Designing a minibinder against PSMG3

The target was PSMG3, a proteasome assembly chaperone: MPEHSEPIQKCVVVNAIPTNLLCQEFEDKYLMIVTQHRKLGTLTLVTEDAALPHSDNVKTYTMQVVLGADNEVTQVIARQFAQTCKVKKPVLVASALKDSSREVVKLICAELDQLQHAESAVSS

The starting design was a helical minibinder of 88 residues: SNSEEYAQWILETFKEDAEVLKSKVKDVLEGKEKDPVVVRKMIKNFLLALDAFLYLAHIFGSEAAKKLKEIKKEMEELLEELEKLLNQ

The site lay mostly on the target's strands, where L22, L31, I33, L43 and L92 formed a hydrophobic patch with loop residue L40. Around it were the target's P7, F26, K29, R38, V66 and L67. From the binder's first helix, Y6 rested on target L22 and I33, while W9 lay against N20, T35 and R38. From its second helix, F53 reached into the hydrophobic patch, and L56 and F60 covered target P7 and L22.

All structures and outcomes here were predicted by a model, and none was measured in an experiment. Each design was made from the best one so far, called the reference, and compared with it. Changes always refer to binder residues.

The first design combined I10S and F14M in helix 1, and it ranked worse. I10 had rested on target L40 and F14 on target L67. The model could not place the variant with confidence, so its contacts were unknown. A small polar serine and a flexible methionine probably covered those leucines less well, though neither change was tested alone.

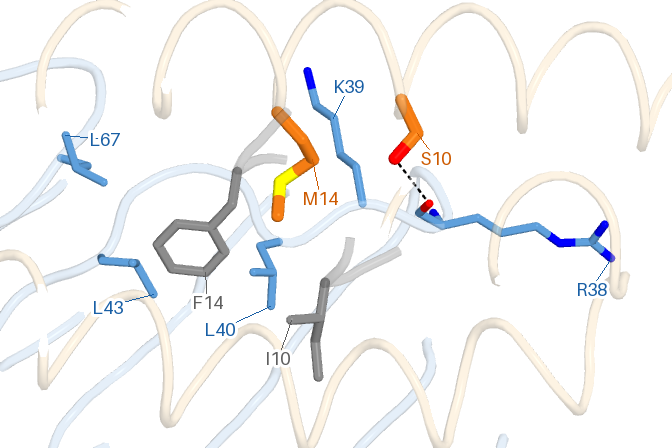
I10S and F14M near target L40, L43 and L67, with old side chains in gray, new ones in orange and target residues in blue. Dashes in these pictures mark polar contacts in a single prediction; the description keeps to bonds found in a majority of the models.

T13V, also in helix 1, was far inferior by the score. Threonine had packed against target L40, and the valine version had no reliable pose. The two side chains are almost the same size, so the loss of the hydroxyl was a plausible cause, although the starting contacts showed no hydrogen bond from it to the target.

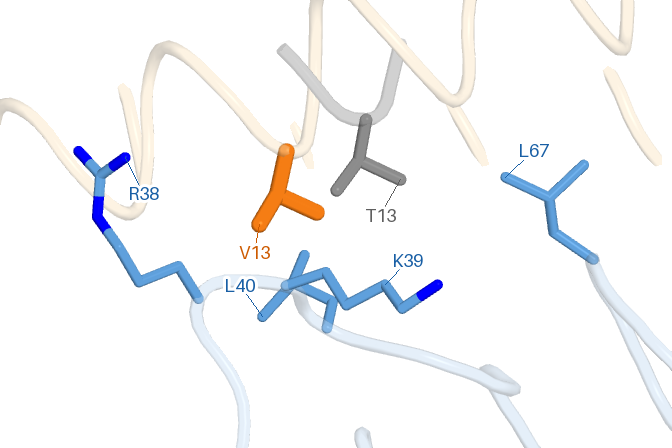
T13V beside target R38, K39, L40 and L67.

A52V, in helix 2, was predicted to be helpful. Alanine had touched only K29 on the target, whereas valine also reached F26, L31 and L92. Its extra methyl groups appeared to fill space at the edge of the hydrophobic patch. Elsewhere, binder W9 picked up a contact with target K39. This design became the reference.

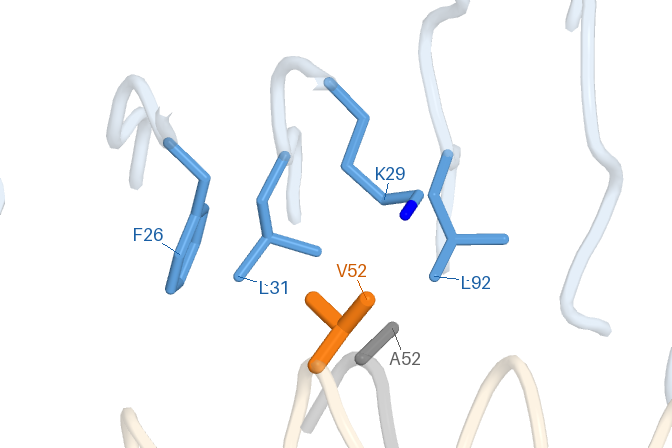
A52V among target F26, K29, L31 and L92.

With F53W, predicted binding was greatly reduced. The phenylalanine had sat in the middle of the site, against target L31, I33, L40 and L43, and no dependable placement emerged for the variant. Tryptophan is also hydrophobic, so the likely problem was fitting its larger ring between those side chains.

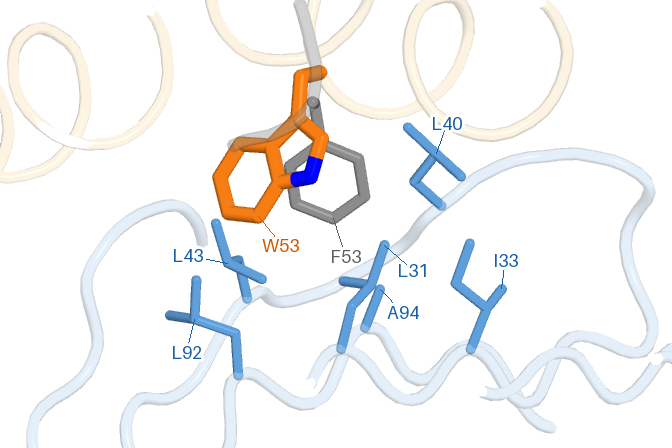
F53W facing target L31, I33, L40, L43 and L92.

The pair W9F and L56F ranked far worse. W9 had contacted target N20, T35, R38 and K39 and hydrogen bonded to the backbone of R38, while L56 in helix 2 had touched target P7 and L22. Phenylalanine lacks the ring NH needed for that bond, and it is bulkier than leucine. Either could have mattered, but the new pose was too uncertain to tell.

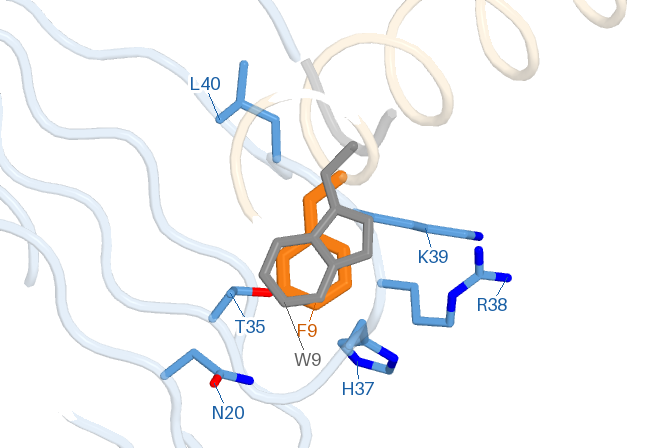
W9F beside target N20, T35, R38 and K39.

E5Q in helix 1 and K41Y in helix 2 together improved predicted binding. Position 5 stayed marginal, brushing target R38 before and N20 afterward. K41 had only grazed target Q64, whereas tyrosine formed a hydrogen bond with it. That bond was a reasonable explanation, though the two changes were not separated. Both were carried forward.

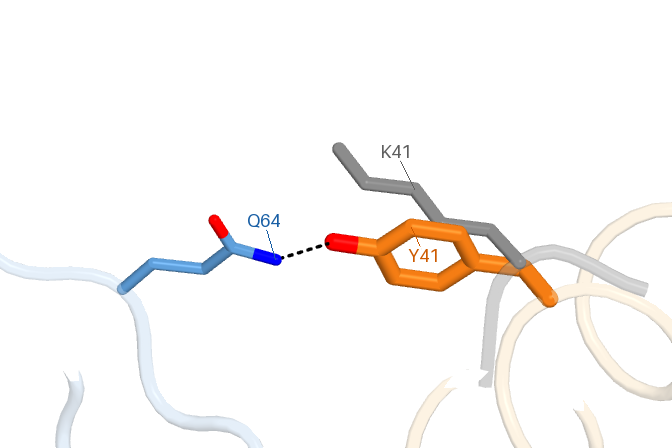
K41Y next to target Q64.

A design with L56F and I59F, both in helix 2, was predicted to be very harmful. Position 56 traded target P7 for L22, Q24, F26 and L31, and position 59 stayed on target H4. Meanwhile binder Y6 lost its hydrogen bond to the backbone of target L21, V52 lost target F26, and F53 lost target I33. The added rings may have made their own contacts at the cost of unsettling the rest of the interface.

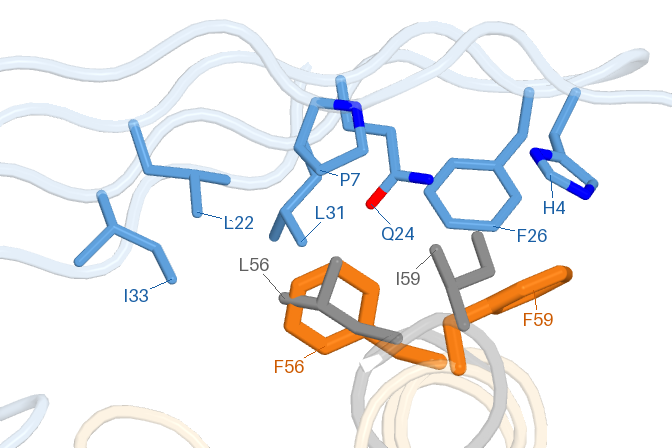
L56F and I59F with target H4, P7, L22, Q24, F26 and L31.

D17N in helix 1, combined with F53L, was superior by the score. Asparagine lay on target L67 as aspartate had. L53 kept target L31, L40 and L43 but gave up I33 and L92, and binder L56 regained target L22. Removing a charge beside a leucine may have helped, as may a smaller central side chain that let the helix settle. The reference took on both changes.

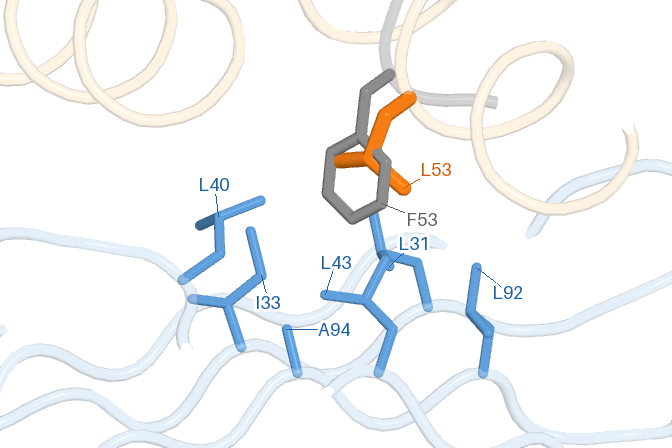
F53L among target L31, I33, L40, L43 and L92.

Combining F14M, Y41H, V52A and L53R sharply reduced predicted binding. In the reference, F14 had touched target L67, Y41 had bonded to Q64, V52 had met K29 and L92, and L53 had sat against L31, L40 and L43. The variant could not be positioned reliably. A charged arginine among the target's leucines was the most obvious suspect, but the other changes could have contributed.

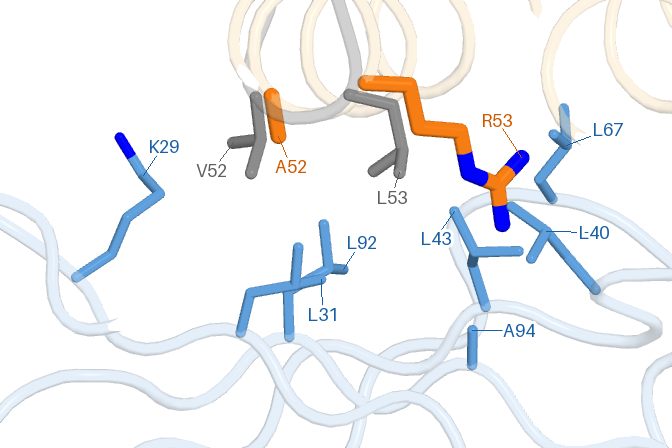
L53R and V52A, overlaid on the reference pose, near target K29, L31, L40, L43 and L92.

V52G by itself ranked far worse. Valine had packed against target K29 and L92, while glycine only skimmed F26 and K29, and the neighboring binder L53 lost target L40. Removing the side chain probably left a gap, and glycine's flexibility may also have weakened the helix.

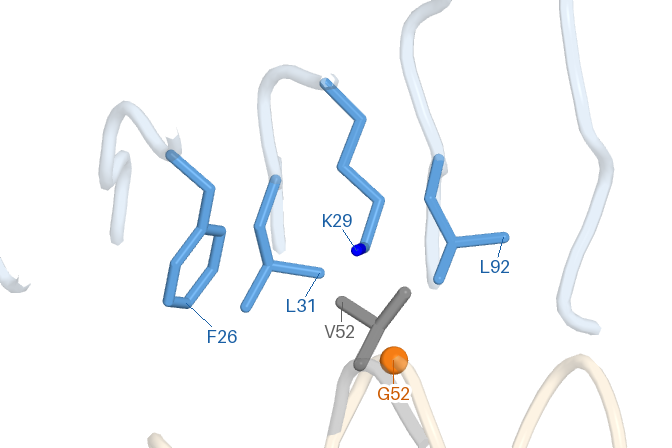
V52G beside target F26, K29, L31 and L92.

Y6F with N45S was inferior by the score. Phenylalanine kept the tyrosine's contacts with target L22 and I33 and added N20. In helix 2, serine still touched target V66 but lacked the asparagine's hydrogen bond to Q64. This suggested that serine was too short to make the bond, although a cost from Y6F could not be excluded.

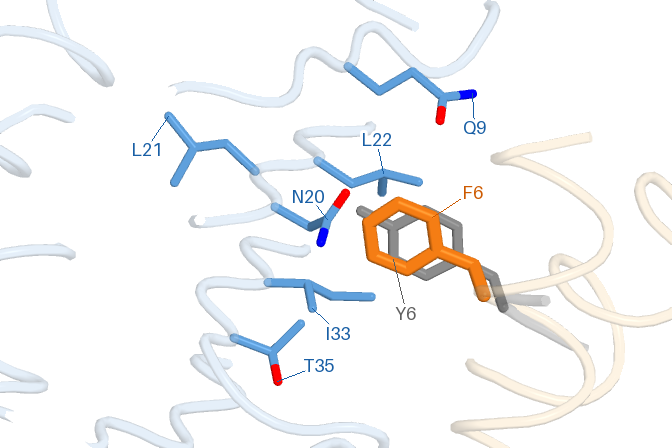
Y6F near target N20, L21, L22 and I33.

The next design combined T13S, V52G, Y55P and A65Y, and it ranked better. S13 stayed on target L40, without the hydrogen bond that threonine had by then made to its backbone. G52 exchanged valine's packing for a hydrogen bond from its own backbone to target K29. P55 kept target F26 but dropped the tyrosine's packing and bond with H4, and position 65, in helix 3, had no lasting target contact before or after. Elsewhere, binder L48 and A49 gained target V66 and L53 gained target L92, while Y41 lost its bond to Q64.

Since V52G alone had been very harmful in the prediction, its effect apparently depended on its company. Glycine and a nearby proline may have let helix 2 sit differently against the target, but no single change could be credited. All four entered the reference.

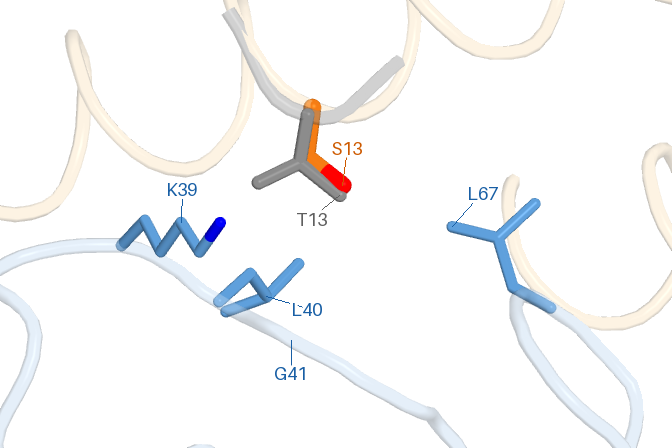
T13S beside target K39, L40, G41 and L67.

N45M was predicted to be harmful. In the new reference, the asparagine hydrogen bonded to target Q64 and to the backbone of V65, besides resting on V66. Methionine kept only the V66 contact, and its hydrophobic surface seemed a poor substitute for an amide able to bond along this strand.

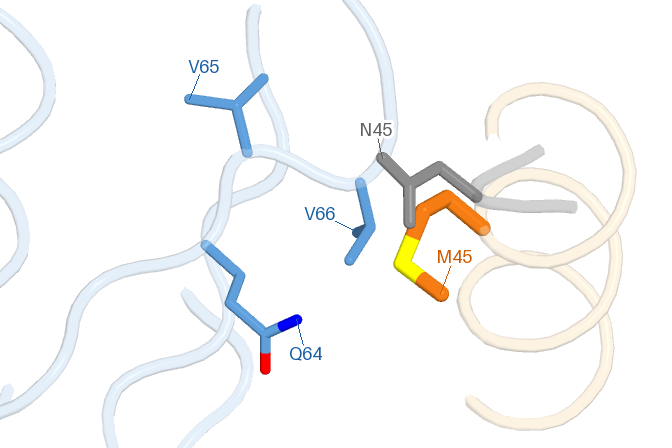
N45M alongside target Q64, V65 and V66.

Predicted binding was much reduced by G52N. Asparagine still hydrogen bonded to target K29 and added packing on K29 and L92. Binder S13 gained a bond to the backbone of target L40, while I59 lost target F26. These contacts did not readily explain so large a drop, though the side chain may have disturbed how helix 2 sat with P55 present.

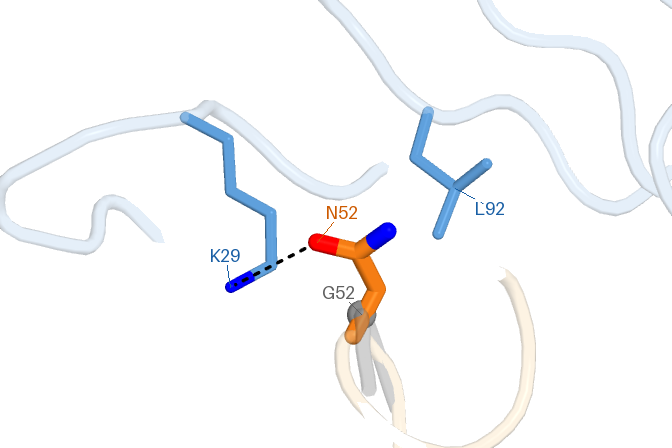
G52N next to target K29 and L92.

N2Q and Y6M, both in helix 1, left predicted binding about unchanged. Glutamine made fuller contact with target Q9 than asparagine had, and methionine covered target L22 and I33 as tyrosine had. Binder S13 gained a bond to the backbone of target L40 and F14 gained packing on it, but W9 lost its bond to target R38 and its contact with K39. The gains and losses may have cancelled, and the reference was kept.

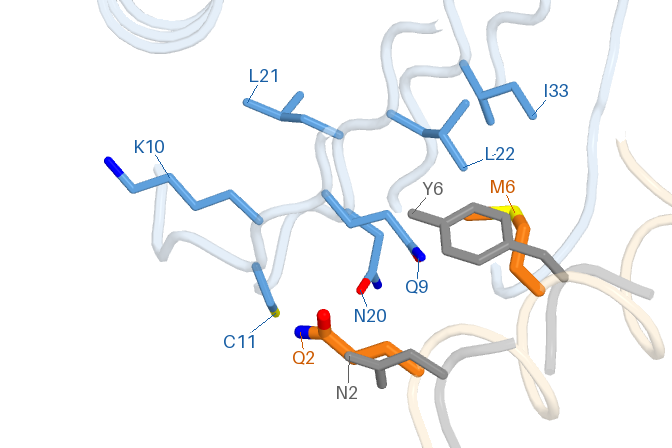
N2Q and Y6M near target Q9, N20, L22 and I33.

N45Q ranked worse. Like methionine, glutamine stayed on target V66 and lost the bonds to Q64 and the V65 backbone. It carries the same amide as asparagine, one carbon farther out, so this position appeared to need a particular reach as well as polarity.

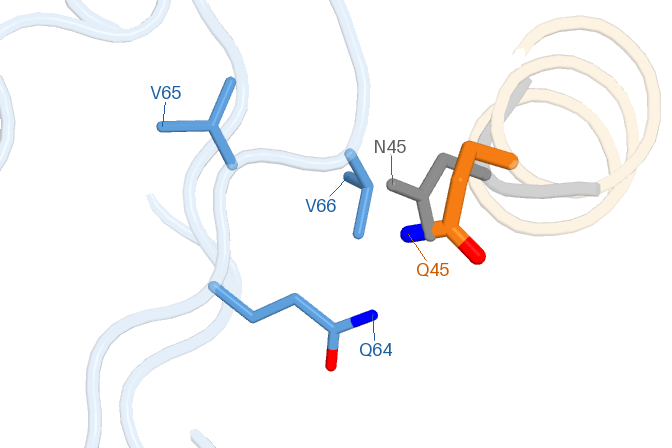
N45Q alongside target Q64, V65 and V66.

Together, S13L, N17S, F46L and G52N were far inferior by the score. S13 had touched target L40, N17 and F46 had both touched target L67, and G52 had bonded to target K29. No trustworthy pose was found. G52N had already ranked poorly alone, and crowding at position 13 or thinner cover over L67 may have added to the cost.

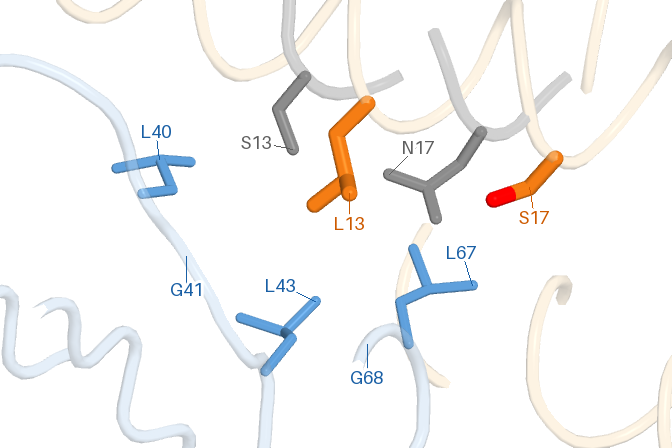
S13L and N17S near target L40, G41, L43 and L67.

F14L, A49Y, L53F and F60L were predicted to be very harmful as a set. F14 had met target L67, A49 had met V66, L53 had filled the central patch, and F60 had covered P7 and L22. The variant's placement was uncertain. Phenylalanine had been accommodated at position 53 earlier, so a bulky tyrosine in place of A49 was perhaps the likelier obstacle.

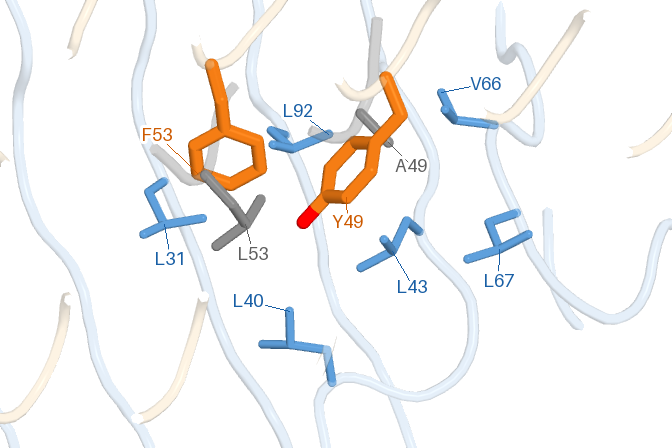
A49Y and L53F with target L31, L40, L43, V66 and L92.

Y6M paired with W9I ranked far worse. M6 held target I33 but not L22. I9 touched target R38, K39 and L40, losing the tryptophan's contacts with N20 and T35 and its bond to the R38 backbone. Y6M had been predicted harmless alongside N2Q, which pointed to the loss of the broad tryptophan ring as the main cause.

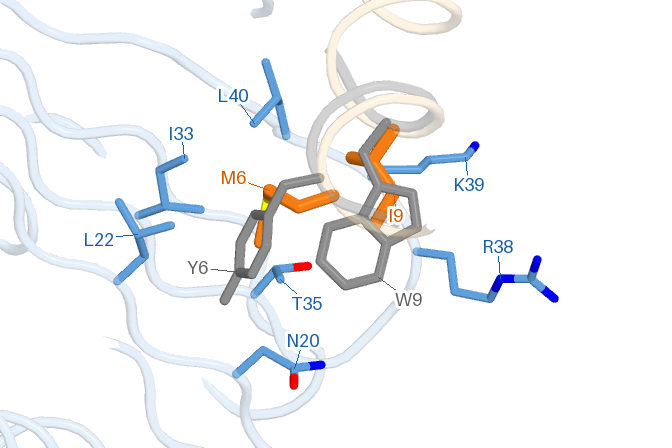
W9I and Y6M near target N20, L22, I33, T35 and R38.

The best design overall was the one that introduced T13S, V52G, Y55P and A65Y, on top of E5Q, D17N, K41Y and F53L. It ranked far better than the start, and its interface was predicted with confidence.

Its sequence was: SNSEQYAQWILESFKENAEVLKSKVKDVLEGKEKDPVVVRYMIKNFLLALDGLLPLAHIFGSEAYKKLKEIKKEMEELLEELEKLLNQ

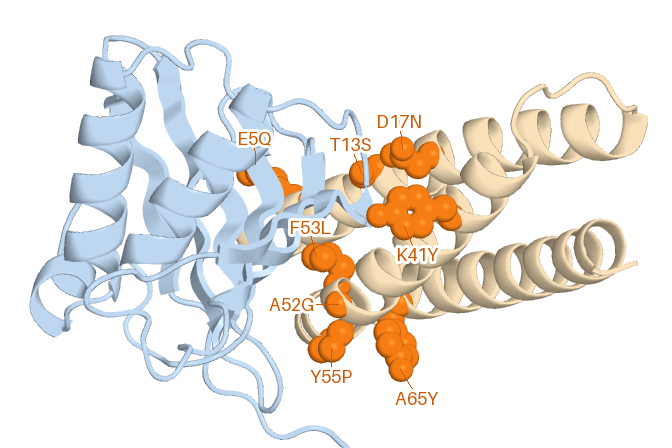
The final complex, with the target in pale blue, the binder in pale orange and the side chains that differ from the start as orange spheres.

The predictions favored a binder with a closely fitted hydrophobic center. Leucine at position 53 covered target L31, L40, L43 and L92, and phenylalanine also fitted in earlier designs. Around it, binder I10 and S13 lay on target L40, binder F14, N17 and F46 on target L67, and binder L48 and A49 on target V66. Binder L56, I59 and F60 covered the area around target P7, L22 and F26. At the rim, the predictions preferred tryptophan at position 9, for its broad ring and bond to the target's R38 backbone, and asparagine at 45, for its bonds to target Q64 and V65. Position 6 seemed to accept either tyrosine or methionine.

The predictions disfavored tryptophan at 53, valine in place of a small hydroxyl side chain at 13, and longer side chains at 45. Designs with arginine at 53 or new rings at 49 or 56 also ranked far worse, though always with other changes present. Position 52 depended on context: valine was favored while Y55 was in place, and glycine only in the combination that included P55.